Mutational analysis of a minibinder against dual specificity protein phosphatase 23

The target was dual specificity protein phosphatase 23 from weevils (Curculionoidea), represented by this sequence: MSNGYSAPWNFSWVLPNELAATSCPQTLDDLEFLKSEGIRHLVTLSPEYIPPIRHFNGIKWSYIPIEEFEPPTLEDMTNFIKICQEAKENNEAVAVHCRAGRGRTGVMVACYFVRFMDMAPDRAITNIRMMRPGSVETHKQERAVRDYRDLLRSK

The starting design was a helical minibinder of 71 residues: QVTKEEFLAAFKKAIAASEGNPEEMFKLRNKLLDDHPEYKEVYKQLSREYFDGRQINQETEIAFLRKLLEQ

Here is the predicted structure of the unmutated complex.
């Protein structure tokens, strides 16, 4: 909360104590803020901007690189959801980010809604855009959410 | 291969409809890059150059797009 640490730009809880989204944490203070909020796992989607996570204690780190303005692959989305499933089982909160916390981050949050809330892809995209303006930046990113839903149905 | 000058000309034309509104500028930027994937690398290089040594936040994101319009 307000323990002397400022939130990273564009930080918000999507689901309190479960999933947060943010722009790239740029400083150790940003990482301390995430830790103080109860976040225990940080998922980085941006190969172009890596947070200063090396040697930072108390937050697990996962790296799922997606080029800016590109969609995640089915494997990327599956891996992110697996991380979230494991975090839910351990009562730990996850934060996901890219550069600005909009396009790539928005796709992953939409996939979270599809997987864990049984939300239709178009509704999931609308929800994240209402909660976080500018989310899901390209048509290919929108299609990725639908492709993920189709993957779930094929199982 | 797309030059900086070719990209900037297309960017200015595409963003004109925003009439200075930042939210519309972001939407039109996204549409431009979605419709013209060949512009992505030039855009990303200009972004990296601008944000070298700058914080990434709403104000600096808007300033970047406005700087592109001025060129």
């Amino acid at each position: 909360m307000s323990n002397g640490y400022s939130a990273p730009w564009n930080f918000s809880w999507v689901l309190p104590n479960e999933l947060a989204a943010t722009s790239c944490p740029q400083t150790l203070d940003d990482l301390e803020f995430l830790k103080s909020e109860g976040i225990r796992h940080l998922v980085t989607l941006s190969p172009e901007y890596i947070p200063p996570i090396r040697h930072f204690n108390g937050i697990k780190w996962s790296y799922i690189p997606i080029e800016e303005f590109e969609p995640p692959t089915l494997e990327d989305m599956t891996n992110f959801i697996k991380i979230c499933q494991e975090a839910k089982e351990n009562n730990e909160a996850v934060a996901v980010h890219c550069r600005a916390g909009r396009g790539r981050t928005g796709v992953m949050v939409a996939c979270y809604f599809v997987r864990f809330m049984d939300m239709a892809p178009d509704r999931a995209i609308t929800n994240i855009r209402m909660m976080r303006p500018g989310s899901v930046e390209t048509h290919k990113q929108e299609r990725a959410v639908r492709d993920y839903r189709d993957l779930l149905r094929s199982k | 291969q797309v030059t900086k000058e070719e990209f900037l000309a297309a960017f200015k034309k595409a963003i004109a409809a925003s009439e200075g509104n930042p939210e519309e500028m972001f939407k039109l930027r996204n549409k431009l890059l979605d419709d013209h994937p060949e512009y992505k690398e030039v855009y990303k290089q200009l972004s990296r150059e601008y944000f070298d040594g700058r914080q990434i936040n709403q104000e600096t994101e808007i300033a970047f797009l406005r700087k592109l319009l001025e060129q």

The site lay mostly in the target's loops. It presented the aromatic rings of Trp9, Tyr49 and Phe69, the positive charges of Arg99 and Arg102, and the negative charges of Glu67, Glu68, Glu70 and Glu137. The binder met it with helices 2, 3 and 4 and the loop preceding helix 4. All structures and binding outcomes were computed rather than measured. Each design was derived from, and compared with, the best one so far, here called the working design.

The first mutation, Glu49Gln, moved predicted binding neither up nor down to any clear degree. Neither side chain made a lasting contact with the target from this position in binder helix 3, which probably explained why removing the charge mattered so little. The starting sequence remained the working design.

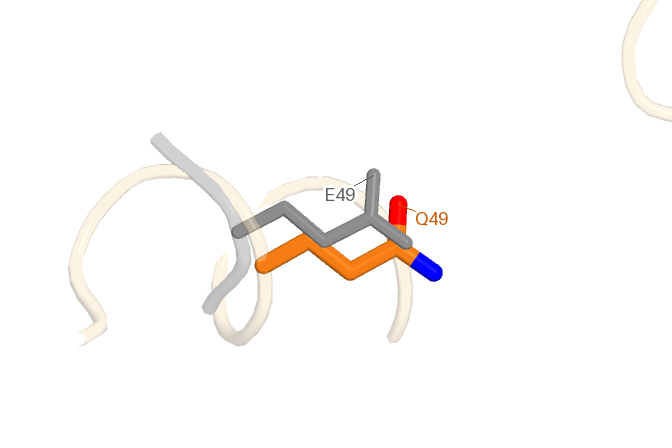
Glu49Gln, with the old side chain gray and the new one orange; target residues, blue in other close-ups, are too distant to be drawn. Dashes in these pictures mark polar contacts in a single prediction; the text counts only contacts that most of the models share.

Once Arg29Asp was made, the binder was predicted to grip the target far more loosely than the working design did. In binder helix 2, Arg29 had rested against target Phe69 and formed a salt bridge with Glu137, despite lying near the like charge of Arg102. The variant could not be placed reliably on the target. A short, acidic side chain would presumably repel Glu137 and reach less of the ring, and arginine was kept.

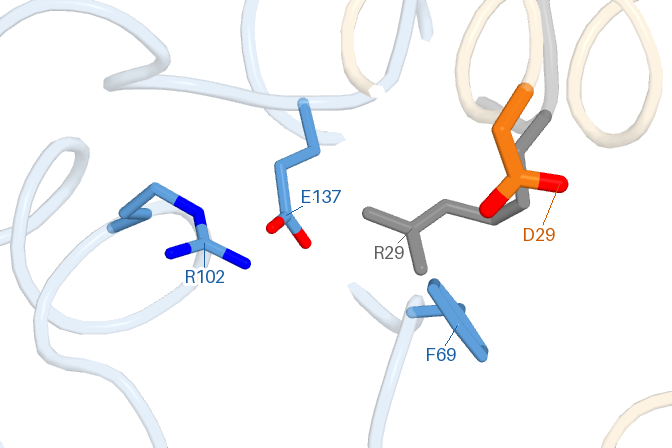
Arg29Asp with target Phe69, Arg102 and Glu137.

The consequence of combining Asn30Trp with Ile56Val was a large fall in predicted binding. Binder Asn30, in helix 2, had lain against target Glu137. Binder Ile56, in the loop, had contacted target Trp9, Tyr49 and Arg99, with a hydrogen bond from its backbone to Gln26. No dependable complex emerged, and the pair was discarded. Tryptophan may have been too bulky or valine too short, but the effects could not be separated.

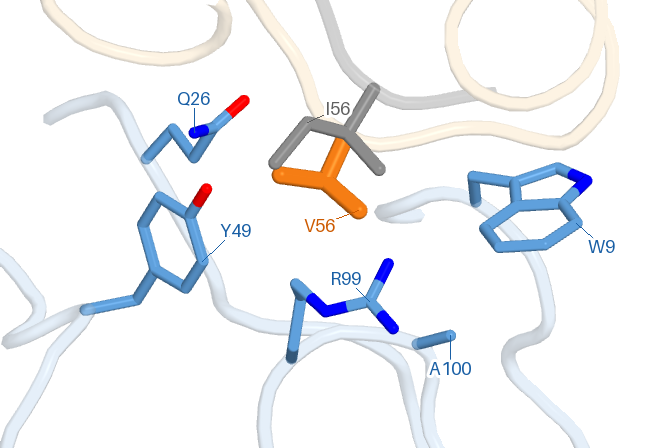
Ile56Val with target Trp9, Gln26, Tyr49 and Arg99.

For Asn30Leu alone, predicted binding deteriorated. Leucine kept the contact with target Glu137 and also reached Phe69, a reasonable partner for a nonpolar side chain. However, binder Arg29 lost its own contact with that ring, and binder Asp34 lost its hydrogen bond to the backbone of target His139. The local gain seemed to come at the neighbours' expense, so Asn30 stayed.

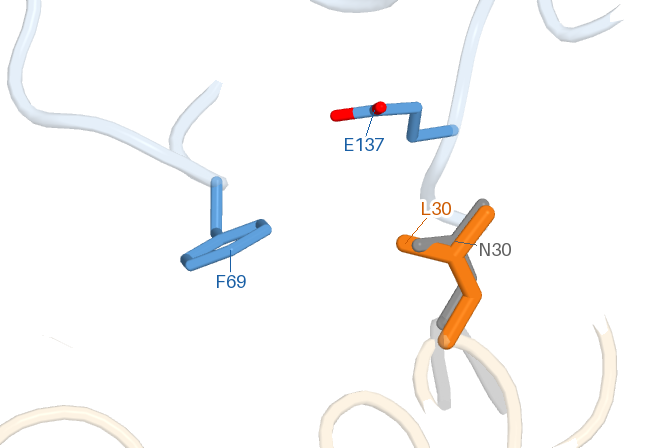
Asn30Leu with target Phe69 and Glu137.

Next to the working design, the Glu61Ala variant was predicted to bind far worse. From binder helix 4, Glu61 had leaned on target Trp9 and formed salt bridges with Arg99 and Arg102. Alanine offered neither the charge nor the reach, and no convincing bound arrangement was found. This suggested that the arginines needed an acidic partner, and the mutation was dropped.

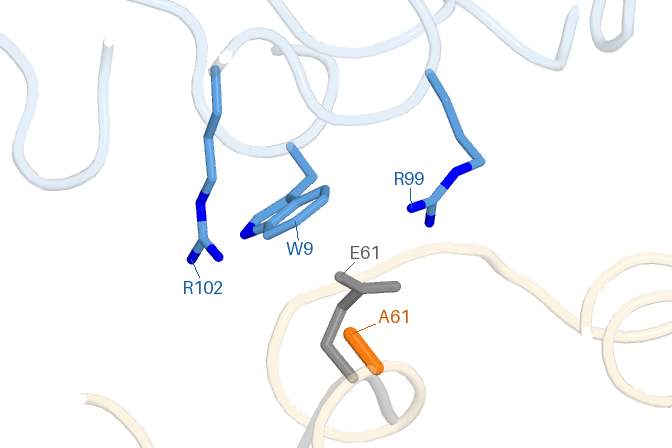
Glu61Ala with target Trp9, Arg99 and Arg102.

The Tyr43Arg variant was expected to bind less tightly than the working design. Tyr43, in binder helix 3, had packed against target Phe69; arginine preserved that contact and added a salt bridge to Glu68. Elsewhere, binder Lys40 no longer packed against Phe69, and binder Glu61 lost its bridge to target Arg102. These losses may have outweighed both the new ion pair and the separation of binder Arg29 from Arg102. Tyrosine was retained.

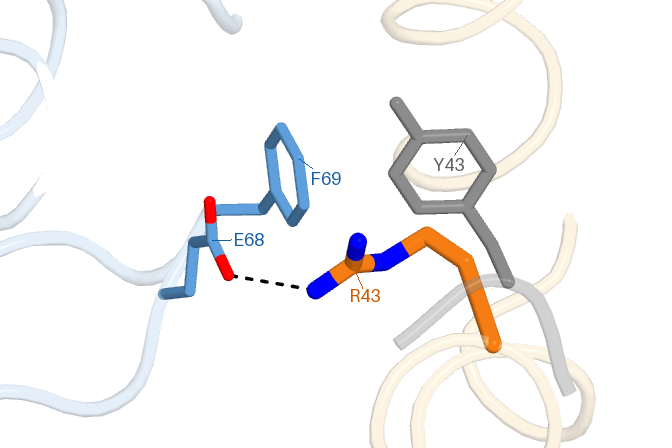
Tyr43Arg with target Glu68 and Phe69.

Lys44Tyr with Glu61Gln sent predicted binding sharply downward. Binder Lys44, in helix 3, had paired with target Glu67 and touched Phe69, so both mutations removed charges that had formed salt bridges. Glutamine preserved the size of glutamate but could not neutralize the target arginines. The binder's placement became uncertain, and the design was set aside without either mutation being singled out.

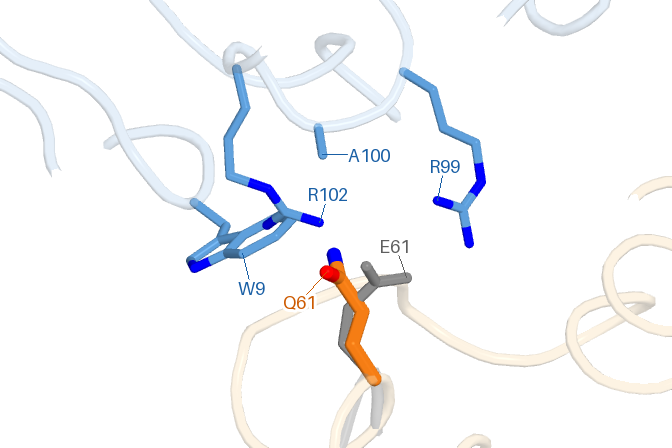
Glu61Gln, laid onto the earlier design's pose, with target Trp9, Arg99 and Arg102.

With Asn30Asp and Ile56Asn in place, the modelled grip was far looser than that of the working design. No reliable structure was available to show why. Aspartate would plausibly put a negative charge beside target Glu137, while asparagine would bring a polar amide to the rings of Trp9 and Tyr49. Either could have been costly, and neither was kept.

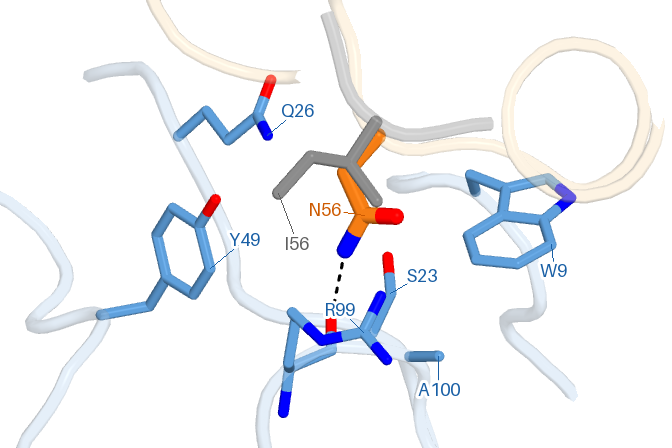
Ile56Asn with target Trp9, Gln26, Tyr49 and Arg99.

Phe26His, Gln55Arg and Asn57Ser were introduced together, and predicted binding improved. In binder helix 2, Phe26 had only grazed target Arg102, whereas histidine, with its polar ring nitrogens, packed against it and formed a hydrogen bond. In the binder loop, Gln55 had scarcely reached target Gln26, but Arg55 formed a salt bridge with target Asp30. Ser57 gave up most of the contact that asparagine had made with target Trp9. The new polar interactions probably outweighed that loss, although no mutation was tested alone. All three entered the working design.

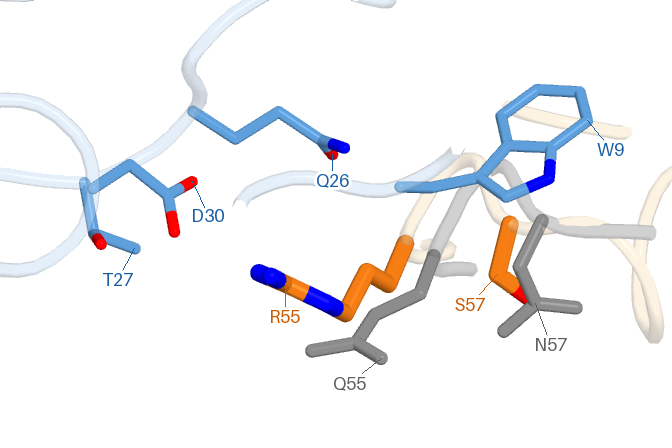
Gln55Arg and Asn57Ser with target Trp9, Gln26, Thr27 and Asp30.

For the design carrying His26Asp, Arg55Glu and Glu61Tyr, computed binding deteriorated severely. Its contacts could not be established, but the old ones suggested several liabilities. The histidine ring beside target Arg102 was gone, the partner of target Asp30 had become negative, and the acid paired with target Arg99 had given way to a large neutral ring. The working design was unchanged.

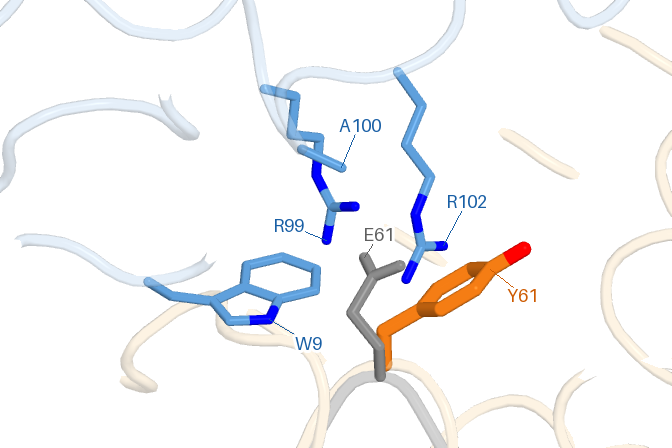
Glu61Tyr, laid onto the earlier design's pose, with target Trp9, Arg99 and Arg102.

Compared with the working design, a variant with His26Tyr, Asn30Lys and Ser57Ile was predicted to bind far worse. Tyrosine lost the hydrogen bond to target Arg102 and only brushed that residue, and Ile57, like serine, hardly engaged target Trp9. Lys30 lay against target Glu137 and hydrogen bonded to its backbone, but formed no salt bridge despite the opposite charges. Losing the histidine interactions may have contributed, though the contacts did not readily explain so large a decline. The variant was rejected.

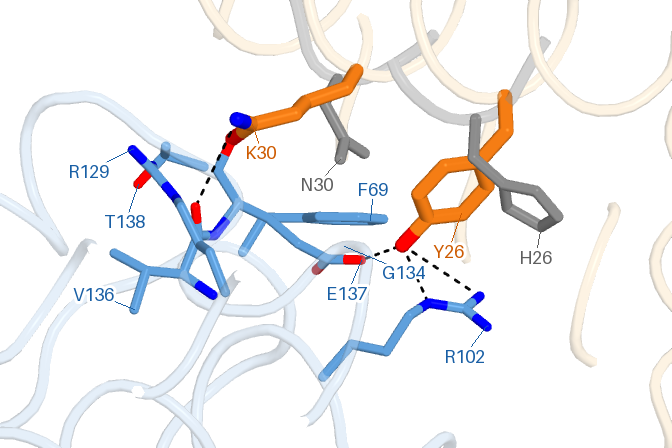
Asn30Lys and His26Tyr with target residues including Phe69, Arg102, Glu137 and Thr138.

The combination of Lys40Leu, Ser57Asn and Gln58Tyr was expected to bind less tightly than the working design. In binder helix 3, leucine kept the packing of Lys40 against target Phe69 but lost its salt bridge to Glu70. Asn57 restored contact with target Trp9, and Tyr58, in helix 4, lay against that ring as glutamine had. These contacts identified no clear cause, and none of the mutations was carried forward.

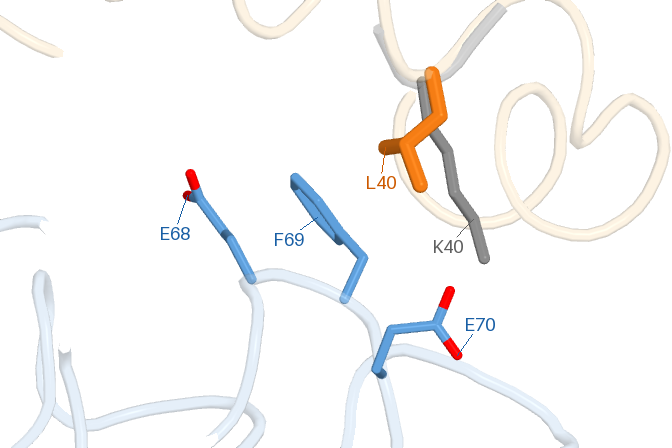
Lys40Leu with target Glu68, Phe69 and Glu70.

Glu61Asp moved predicted binding upward. In the working design, binder Glu61 had been bridging only to target Arg99, whereas aspartate engaged both Arg99 and Arg102 and stayed against Trp9. Shortening the side chain by one methylene apparently positioned the same charge better. This agreed with the poor predictions for every design that had placed a neutral residue here. Asp61 joined the working design.

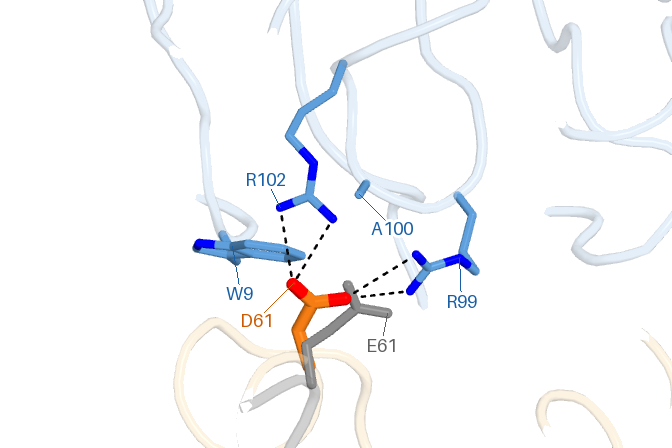
Glu61Asp with target Trp9, Arg99 and Arg102.

Once Leu33Phe, Phe51Ile and Ile56Asn were made, the binder was predicted to hold the target far more loosely. Leu33, in binder helix 2, had packed against target Phe69, while Phe51, in helix 3, had only skimmed Tyr49 and Arg99. Binder Ile56 had nestled against target Trp9, Gln26 and Tyr49. The variant gave no trustworthy complex and was discarded. Loss of nonpolar packing at position 56 was again plausible, but so was crowding at position 33.

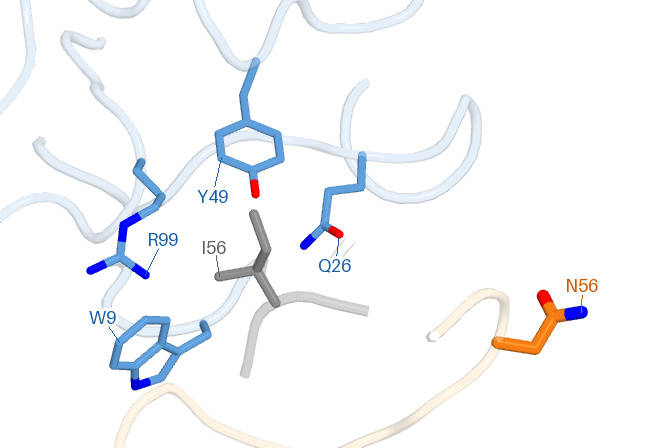
Ile56Asn, laid onto the earlier design's pose, with target Trp9, Gln26, Tyr49 and Arg99.

The consequence of pairing Lys40Val with Phe51Met was an improvement in predicted binding. Both lay in binder helix 3. Valine surrendered the salt bridge to target Glu70 and most of the contact with Phe69, while methionine kept a glancing contact with Tyr49 and lost the one with Arg99. The contacts therefore did not explain the gain, although they suggested that the Glu70 bridge was dispensable. Both mutations were adopted.

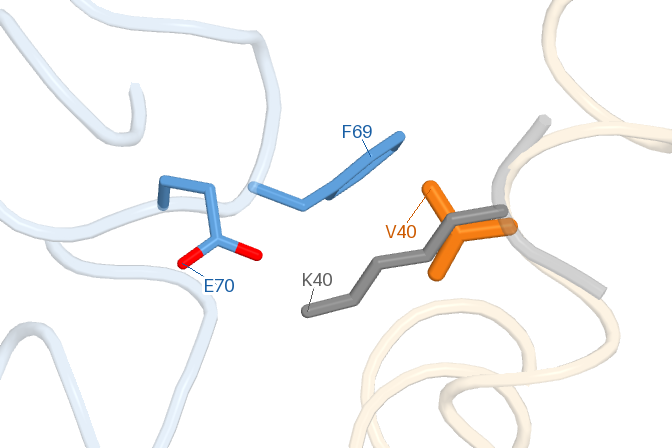
Lys40Val with target Phe69 and Glu70.

For the variant with Glu23Lys and Gln58Ile, predicted binding deteriorated. Glu23, in binder helix 2, had made a marginal contact with target Pro133, and lysine made no consistent contact. Ile58 packed against target Trp9, as glutamine had. The charge reversal or the branched side chain may have been unfavorable, but the contacts left the cause open. Neither mutation was retained.

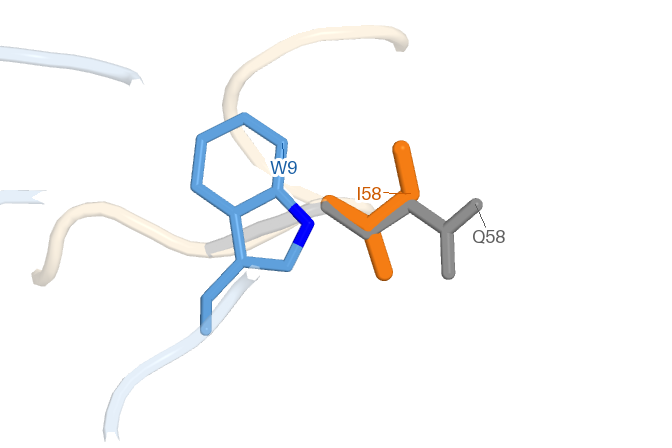
Gln58Ile with target Trp9.

The best design overall thus carried Phe26His, Lys40Val, Phe51Met, Gln55Arg, Asn57Ser and Glu61Asp. It was predicted to bind far better than the starting design, and its interface was modelled with confidence. Its sequence was: QVTKEEFLAAFKKAIAASEGNPEEMHKLRNKLLDDHPEYVEVYKQLSREYMDGRRISQETDIAFLRKLLEQ

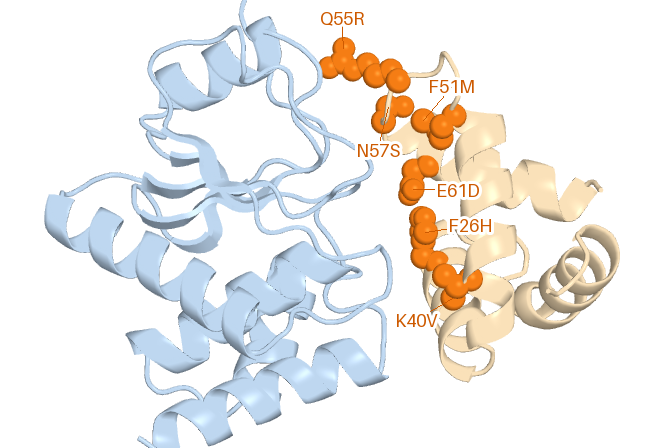
The final complex, with the target pale blue, the binder pale orange and the side chains that differ from the start as orange spheres.

Taken together, the predictions favored a binder that matched the target's charges. The clearest preferences were an acid at binder position 61, ideally aspartate, facing target Arg99 and Arg102, and arginine at position 29 facing Glu137. In the final model, binder Arg29, Leu33 and Tyr43 surrounded target Phe69, while Ile56, Gln58 and Asp61 lay against target Trp9. Binder Asn30, Asp34 and Lys44 met target Glu137, His139 and Glu67, respectively.

The predictions also favored binder His26 beside target Arg102, along with Val40, Met51, Arg55 and Ser57, but only in combinations. Neither the His26 hydrogen bond nor the Arg55 salt bridge appeared in the final interface. The changes to avoid were a neutral residue at position 61, an acid at 29 and arginine at 43. Every design that replaced Asn30 or Ile56 was also predicted to bind worse, although only Asn30Leu was tested alone, so the evidence leaned toward a small neutral amide at position 30 and the full nonpolar side chain of isoleucine at 56.